Client: The target is the DNA-binding protein H-NS from Burkholderiales: MSSYRELMEQKKNLDEQIAKVRKVEAATALAAIRAQIAEFGFTAQEVFPWQEPKKKAPAKYYDAQTGATWSGKGKPPRWIQGKDREAFLIQT

The starting antibody Fv, numbered sequentially along its heavy (H:) and light (L:) chains, is: VH: QVQLQQPGAELVKPGASVKVSCKASGYTFTENYMYWVKQRPGQGLEWIGRIDPEDGKTNYNQKFKGKATLTVDKSSSTAYMQLSSLTSEDSAVYYCAIRRRIRRRLDFYWGQGTSVTVSS VL: DIVMTQSQKFMSTSVGDRVSVTCKASQNIDYNLAWYQQKPGQSPKALIYSASKRASGVPDRFTGSGSGTDFTLTISNVQSEDLAEYFCQQMDQLPRTFGAGTKLELK

Predicted starting complex, target first:
């Protein structure tokens, strides 16, 4: 007849085994998910659909002092505000 | 190699017009604004204006509005500056120039200059 | 228009010397300044852009410094081929404007 204490030890040991196996299996699953993301080229936004996808526009302007870049879209950075923008243009 | 070719000299009469050319080679002509600069002896350098060869849009120094007209011919990769109603004050050397930023380096290219002489 | 002032019209120097050419803007232009060298009968040649960056092929003895309104072109170990006129140009606003120039002469 198994005592209450013996059953509790068995449960504790089984819980520890489950935690260990779960950790290994979760790591394997995560590696497989990452491999499939790489294979099909999914973006973070495609994997987590609660956010709309964003595309980063190519850089158009370059600040020689700081090395910062700007696409020309949205609010202009401080280093180009109120200035003639052609002086900061990048050519290919 | 980038080159900006200008005629060496133009002799013109007061009241006439002259059209100074700047033929570009060694780069894609429509990628860069073309600048024009005036230099009179003892009076330094004056920025005349610029033109975007892609769409022909210009920016002029207000001092030269009505005096200078900037145009381009994409098919010949040539920029033009026309000076109208010439006076002795227009006698100067006129340069075309570009700046090219490739990655993080900025390079400057100037034509050899056109000496415009307005003789009375 | 932004006025660029080069207070020294002429400077005398000797080969091997260190010389500094100054340029002052009438308003803040941050670092948006270029330096040009011009020899008689030649077009201007860019030396420095963005106040301190050397253009291609410019020797290390040419250095630019300053920001805001006060700028300096320093030529260390002056060589005979450095005898020329030096102009600053602001690139912050239209119209672009130049200093009146500083002519470097041998003693």
């Amino acid at each position: 007849m198994s005592s209450y204490r013996e059953l509790m030890e068995q449960k504790k040991n089984l819980d520890e085994q489950i935690a260990k196996v779960r950790k290994v299996e979760a790591a394997t699953a995560l590696a497989a998910i990452r491999a499939q993301i790489a294979e099909f080229g999914f973006t973070a936004q495609e994997v987590f659909p609660w956010q709309e996808p964003k595309k980063k526009a190519p850089a158009k302007y370059y600040d020689a002092q700081t090395g910062a870049t700007w696409s020309g879209k949205g609010k202009p950075p401080r280093w180009i505000q109120g200035k003639d923008r052609e002086a900061f243009l990048i050519q290919t | 190699q980038v080159q900006l070719q200008q005629p060496g000299a133009e002799l013109v009469k007061p009241g006439a017009s002259v059209k100074v050319s700047c033929k570009a080679s060694g780069y894609t002509f429509t990628e860069n604004y073309m600048y024009w600069v005036k230099q009179r002896p003892g009076q330094g350098l004056e920025w005349i204006g610029r033109i975007d060869p892609e769409d022909g849009k210009t920016n002029y120094n207000q001092k030269f509005k009505g005096k200078a007209t900037l145009t381009v011919d994409k098919s010949s990769s040539t920029a033009y500056m026309q000076l109208s109603s010439l006076t002795s004050e227009d006698s100067a050397v006129y340069y075309c120039a570009i700046r090219r930023r490739i990655r993080r380096r900025l390079d400057f290219y100037w034509g050899q200059g056109t000496s415009v002489t307005v003789s009375s | 228009d932004i006025v660029m002032t080069q207070s020294q019209k002429f400077m005398s120097t000797s080969v091997g010397d260190r010389v500094s050419v100054t340029c002052k803007a009438s308003q803040n232009i941050d670092y948006n300044l270029a330096w040009y060298q011009q020899k008689p009968g030649q077009s201007p040649k860019a030396l420095i852009y963005s106040a301190s960056k050397r253009a291609s092929g410019v020797p290390d003895r040419f250095t630019g410094s300053g920001s805001g309104t006060d700028f300096t072109l320093t030529i260390s170990n002056v060589q005979s081929e450095d005898l020329a006129e030096y102009f600053c140009q602001q690139m912050d606003q239209l119209p672009r404007t130049f200093g009146a120039g500083t002519k470097l002469e041998l003693k």

Consultant: All structures and binding effects here are inferred by computation, not observed.

Client: Does H:Arg50Lys/H:Arg99Lys/H:Arg101Ser undermine the starting design?

Consultant: Yes, it undermines predicted binding. The replacements keep two positive charges in CDR-H2 and CDR-H3 and remove a third. Neither design has a reliable pose, so contacts cannot explain the result. The start remains the current lead.

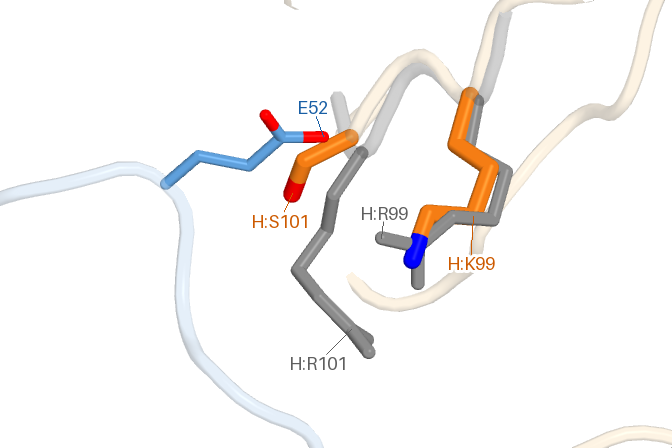
H:Arg101Ser/H:Arg99Lys overlaid near target Glu52, with old side chains gray, new ones orange and target residues blue. Dashes in these pictures mark polar contacts in a single prediction; only those that persist from model to model count as bonds in the text.

Client: Does H:Tyr33His/H:Arg50His/H:Arg104Tyr lose or gain predicted affinity?

Consultant: It loses predicted affinity and is dropped. Histidines enter CDR-H1 and CDR-H2, and CDR-H3 trades a charge for an aromatic ring, but the binding geometry stays uncertain.

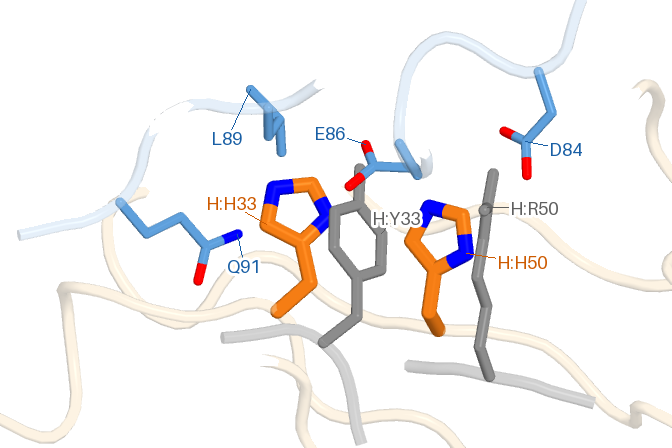
H:Tyr33His/H:Arg50His with target Asp84, Glu86, Leu89 and Gln91.

Client: Is H:Tyr33Trp/H:Arg104Leu/L:Leu94Ser predicted to bind less well than the current lead?

Consultant: Yes, weaker binding is predicted. CDR-H1 gets a larger ring, CDR-H3 a hydrophobic residue and CDR-L3 a small polar one, with no dependable structure to show which hurts.

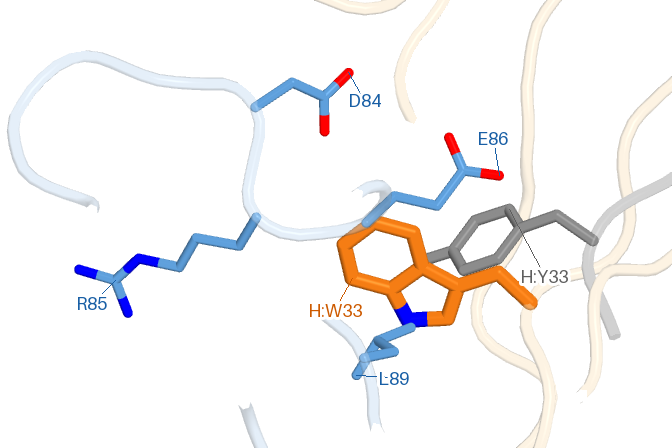
H:Tyr33Trp with target Asp84, Arg85, Glu86 and Leu89.

Client: Does H:Arg99Tyr/H:Arg100Lys/L:Asp30Ser enhance modelled binding?

Consultant: No, it reduces modelled binding. CDR-H3 loses a positive charge and CDR-L1 a negative one, though their target partners cannot be assigned.

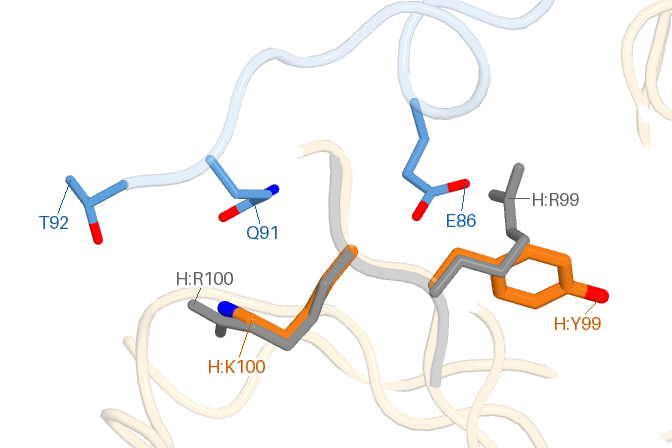
H:Arg99Tyr/H:Arg100Lys overlaid near target Glu86, Gln91 and Thr92.

Client: Does L:Asp92Leu/L:Arg96His/H:Ile102His undermine the current lead?

Consultant: Yes, it is predicted to. CDR-L3 gives up two charged residues and CDR-H3 becomes more polar. The placement is too doubtful to suggest a cause.

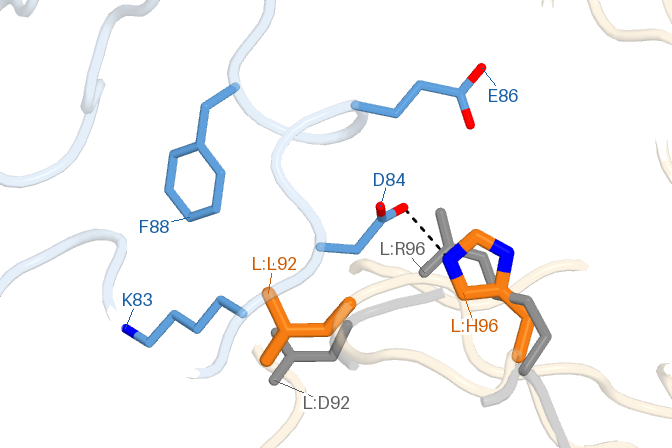
L:Asp92Leu/L:Arg96His overlaid near target Lys83, Asp84, Glu86 and Phe88.

Client: Is computed affinity lost or gained with H:Tyr35Phe/H:Arg50Ala/H:Arg100Tyr?

Consultant: Computed affinity is lost. This trial strips a hydroxyl from CDR-H1 and an arginine each from CDR-H2 and CDR-H3, again without trustworthy contacts to interpret.

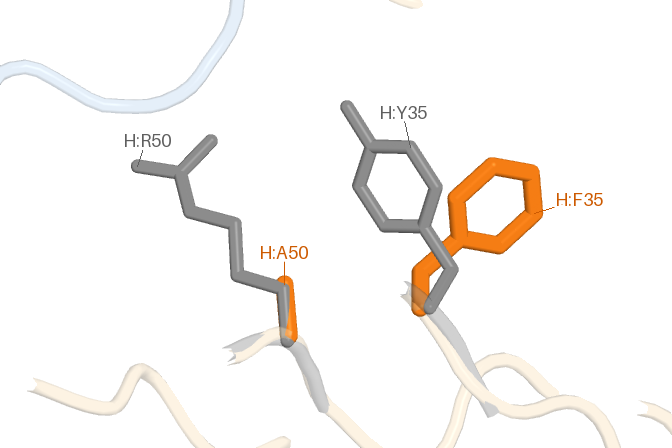
H:Arg50Ala/H:Tyr35Phe overlaid, with no target residue near enough to draw.

Client: Is weaker binding expected from H:Glu31Asp/H:Asn32Asp/H:Tyr35Ala?

Consultant: Yes, weaker binding is expected, so the start is still the current lead. CDR-H1 becomes more acidic and loses a ring, but how it meets the target is unresolved.

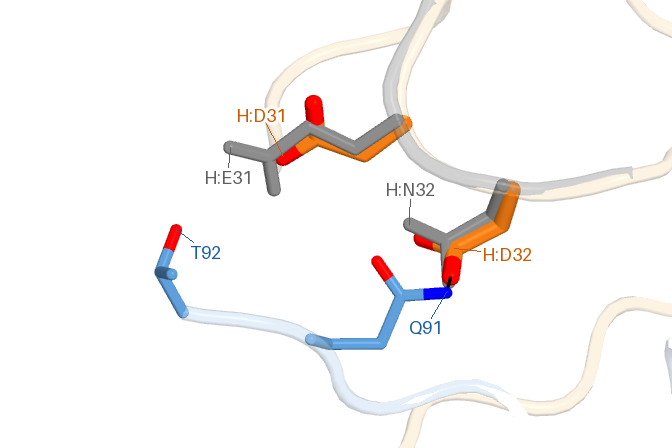
H:Asn32Asp/H:Glu31Asp with target Gln91 and Thr92.

Client: Does H:Arg101Met/L:Asn32Val/L:Asp92Asn enhance predicted binding?

Consultant: Yes, it enhances predicted binding and becomes the current lead. A credible pose now appears. In CDR-H3, H:Met101 rests against target Tyr62 and Ile90, and its backbone hydrogen-bonds to Gln91. In CDR-L1, L:Val32 meets target Lys83 and Phe88. In CDR-L3, L:Asn92 touches target Lys83 and pairs its backbone with that of Asp84.

Methionine plausibly suits that hydrophobic patch better than arginine, and asparagine may avoid repulsion by target Asp84, although no replacement is tested alone.

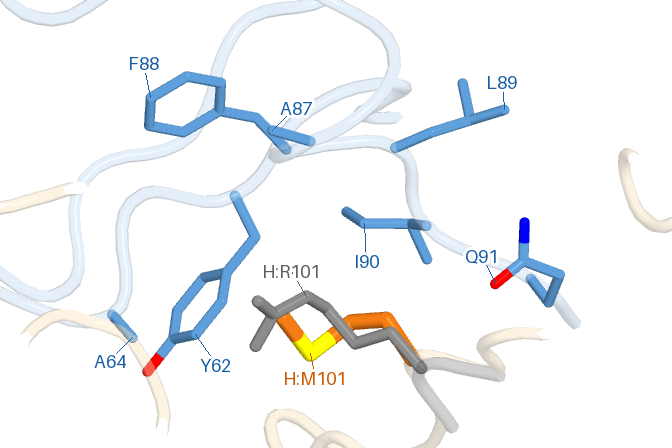
H:Arg101Met with target Tyr62, Phe88, Ile90 and Gln91.

Client: Does H:Arg99Trp/H:Ile102Gln/L:Leu94Asn undermine what the current lead does well?

Consultant: Yes, predicted binding falls sharply. In the current lead, H:Arg99 forms a salt bridge with target Glu86 and hydrogen-bonds to the backbones of Glu86 and Leu89. H:Ile102 lies against target Gln91, and L:Leu94 against target Asp84. The variant has no reliable pose. Tryptophan cannot supply the charge, and the two amides may pack less well, so any of the three could contribute.

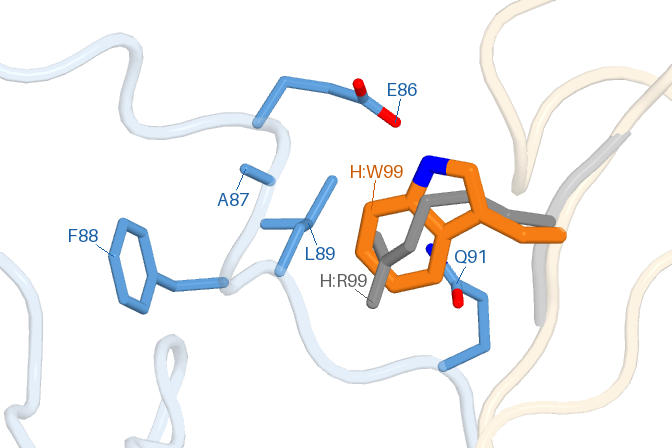
H:Arg99Trp overlaid near target Glu86, Ala87, Phe88 and Leu89.

Client: Does H:Arg50Ser/L:Asp30Ser/L:Val32Ile lose or gain modelled affinity?

Consultant: It loses a great deal of predicted affinity and is discarded. Beforehand, H:Arg50 forms salt bridges with target Asp84 and Glu86, L:Asp30 forms one with target Lys83, and L:Val32 fits against target Lys83 and Phe88. Afterwards the pose is uncertain. Short, neutral serines cannot keep those charge pairs, a likely cause, though the larger isoleucine may also crowd its site.

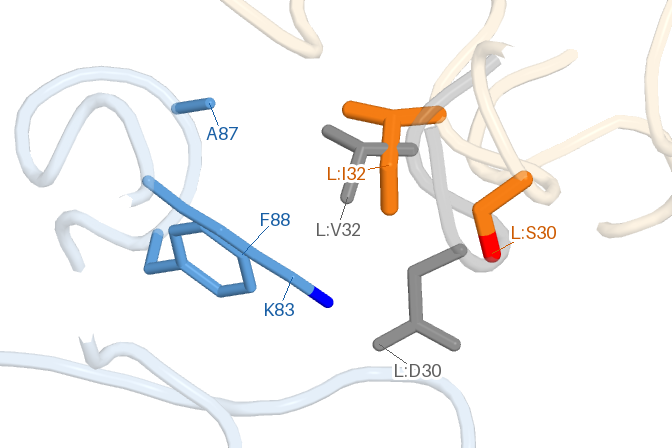
L:Val32Ile/L:Asp30Ser with target Lys83, Ala87 and Phe88.

Client: Is poorer binding expected from H:Tyr33Ser/H:Arg104Lys/L:Ser52Asn?

Consultant: No, better binding is expected, and this becomes the current lead. H:Tyr33 leans on target Glu86 and Leu89, whereas the serine hydrogen-bonds to Glu86. In CDR-L2, L:Ser52 only grazes target Gln65, while the longer asparagine hydrogen-bonds to it. H:Lys104 stays against target Tyr62 but lacks arginine's bond to the Gly67 backbone.

Elsewhere, L:Tyr49 loses its packing against target Ala64, and L:Arg96 its salt bridge to target Glu86. The new hydrogen bonds may outweigh these losses.

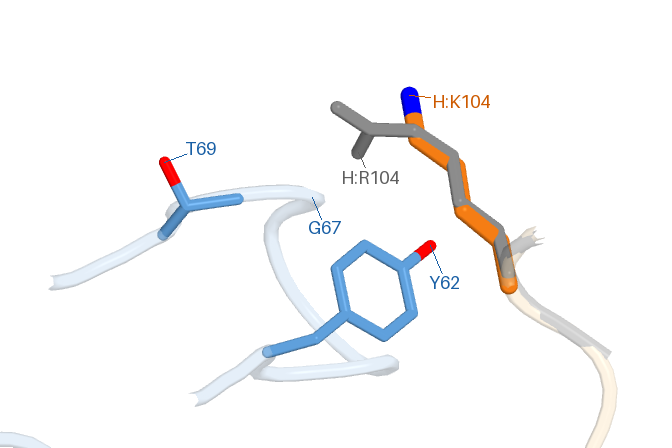
H:Arg104Lys with target Tyr62, Gly67 and Thr69.

Client: Does L:Tyr31Leu/L:Tyr49Trp/L:Leu94Met enhance computed binding?

Consultant: No, it reduces computed binding, so the current lead stands. In CDR-L1, L:Leu31 still touches target Gln65 but, lacking tyrosine's hydroxyl, cannot hydrogen-bond to Asp63. The framework residue L:Trp49 gains packing against target Ala64, and L:Met94 meets target Asp84 as leucine does.

L:Ser50 and L:Asn52 also lose their hydrogen bonds to target Gln65, and L:Asp30 its packing against target Lys83. The added bulk seems not to repay the disrupted polar contacts.

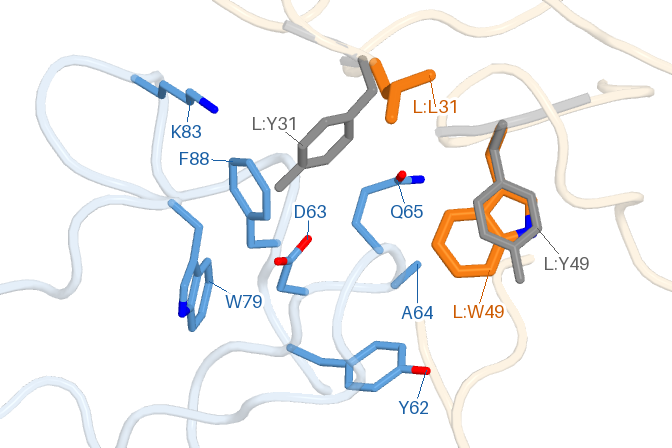
L:Tyr31Leu/L:Tyr49Trp with target Asp63, Ala64, Gln65 and Lys83.

Client: Does H:Arg100Gln/L:Ser50Met/L:Lys53Phe undermine the current lead?

Consultant: No, it is predicted to build on it, and all three are kept. In CDR-L2, L:Met50 retains the backbone hydrogen bond to target Gln65 and also reaches Ala87 and Phe88 in the target's helix. L:Phe53 covers target Ala64 and Gln65, where lysine meets only Ala64. H:Gln100 lies against target Gln91 as arginine does, while H:Glu31 gains hydrogen bonds to target Gln91 and Thr92. Broader nonpolar contact may help, as may those bonds.

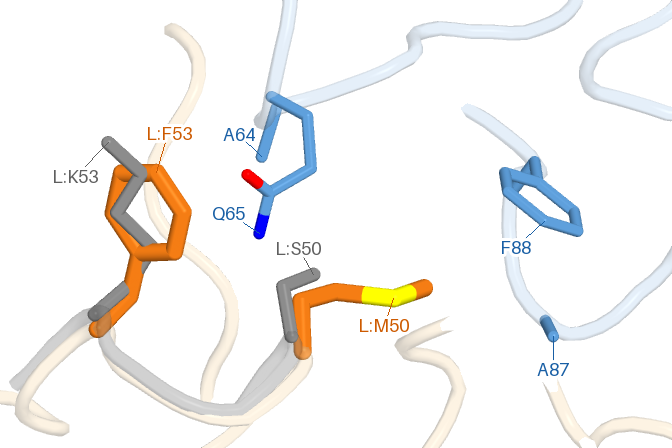
L:Ser50Met/L:Lys53Phe with target Ala64, Gln65, Ala87 and Phe88.

Client: Is predicted affinity lost or gained with H:Leu106Thr/L:Met91Tyr/L:Arg96Ile?

Consultant: Predicted affinity is gained, making this the current lead. In CDR-L3, L:Met91 merely brushes target Asp84 and Ala87, whereas tyrosine settles against Ala87. L:Ile96 gives up arginine's salt bridge to target Asp84 and makes no lasting contact. In CDR-H3, neither H:Leu106 nor H:Thr106 steadily touches the target.

H:Glu31 and H:Arg99 also lose some hydrogen bonds involving backbone atoms. The ring's fit may help, but the contacts do not fully explain the gain.

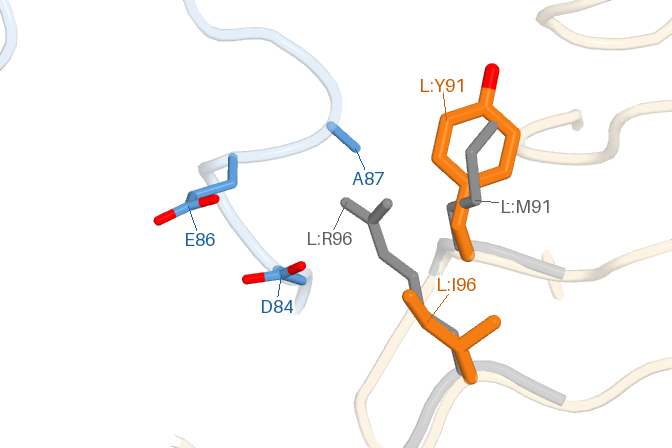
L:Met91Tyr/L:Arg96Ile with target Asp84, Glu86 and Ala87.

Client: Is H:Arg99Lys/L:Tyr31Pro/L:Asn92Gly predicted to bind less well?

Consultant: Yes, weaker binding is predicted, and none is kept. H:Lys99 preserves the bond to target Glu86's backbone and adds contact with Ala87. L:Pro31 still meets target Gln65 but loses the hydrogen bond to Asp63. L:Gly92 keeps the backbone pairing with target Asp84 but has no side chain to lay against Lys83.

L:Asp30 also trades its salt bridge and packing with target Lys83 for a backbone hydrogen bond. These losses probably outweigh new packing by L:Val32 and L:Met50.

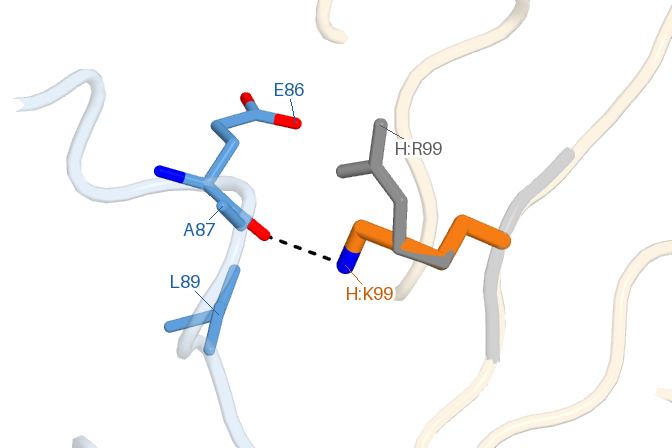
H:Arg99Lys with target Glu86, Ala87 and Leu89.

Client: Which design is best overall?

Consultant: The one combining H:Arg101Met/L:Asn32Val/L:Asp92Asn, H:Tyr33Ser/H:Arg104Lys/L:Ser52Asn, H:Arg100Gln/L:Ser50Met/L:Lys53Phe and H:Leu106Thr/L:Met91Tyr/L:Arg96Ile. It is predicted to bind far better than the start, with moderate confidence in its interface. Its sequence is: VH: QVQLQQPGAELVKPGASVKVSCKASGYTFTENSMYWVKQRPGQGLEWIGRIDPEDGKTNYNQKFKGKATLTVDKSSSTAYMQLSSLTSEDSAVYYCAIRQMIRKRTDFYWGQGTSVTVSS VL: DIVMTQSQKFMSTSVGDRVSVTCKASQNIDYVLAWYQQKPGQSPKALIYMANFRASGVPDRFTGSGSGTDFTLTISNVQSEDLAEYFCQQYNQLPITFGAGTKLELK

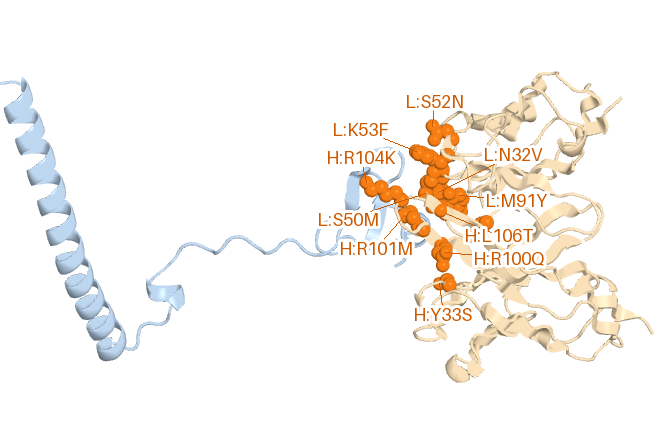
The whole final complex, with the target pale blue, the binder pale orange and side chains that differ from the start as orange spheres.

Client: What does this target want from a binder?

Consultant: The predictions favor hydrophobic contact flanked by matched charges and hydrogen bonds, though every replacement is judged within a group. Flexible nonpolar side chains, H:Met101 and L:Met50, cover target Tyr62, Ala87, Phe88 and Ile90, while the rings of L:Phe53 and L:Tyr91 meet target Ala64 and Ala87.

Positive H:Arg50 pairs with target Asp84 and Glu86, and negative L:Asp30 with target Lys83. Hydrogen-bonding side chains are favored at H:Ser33, H:Tyr35 and H:Arg99 for target Glu86, at L:Tyr31 for target Asp63, and at L:Asn52 for target Gln65. Neutral L:Asn92 suits the spot beside target Asp84.

The predictions disfavor combinations that replace H:Arg50, H:Arg99, L:Asp30 or L:Tyr31, or that disturb the packing residues H:Ile102 and L:Leu94. Not every charge pair needs preserving, since L:Arg96 disappears in a favored variant.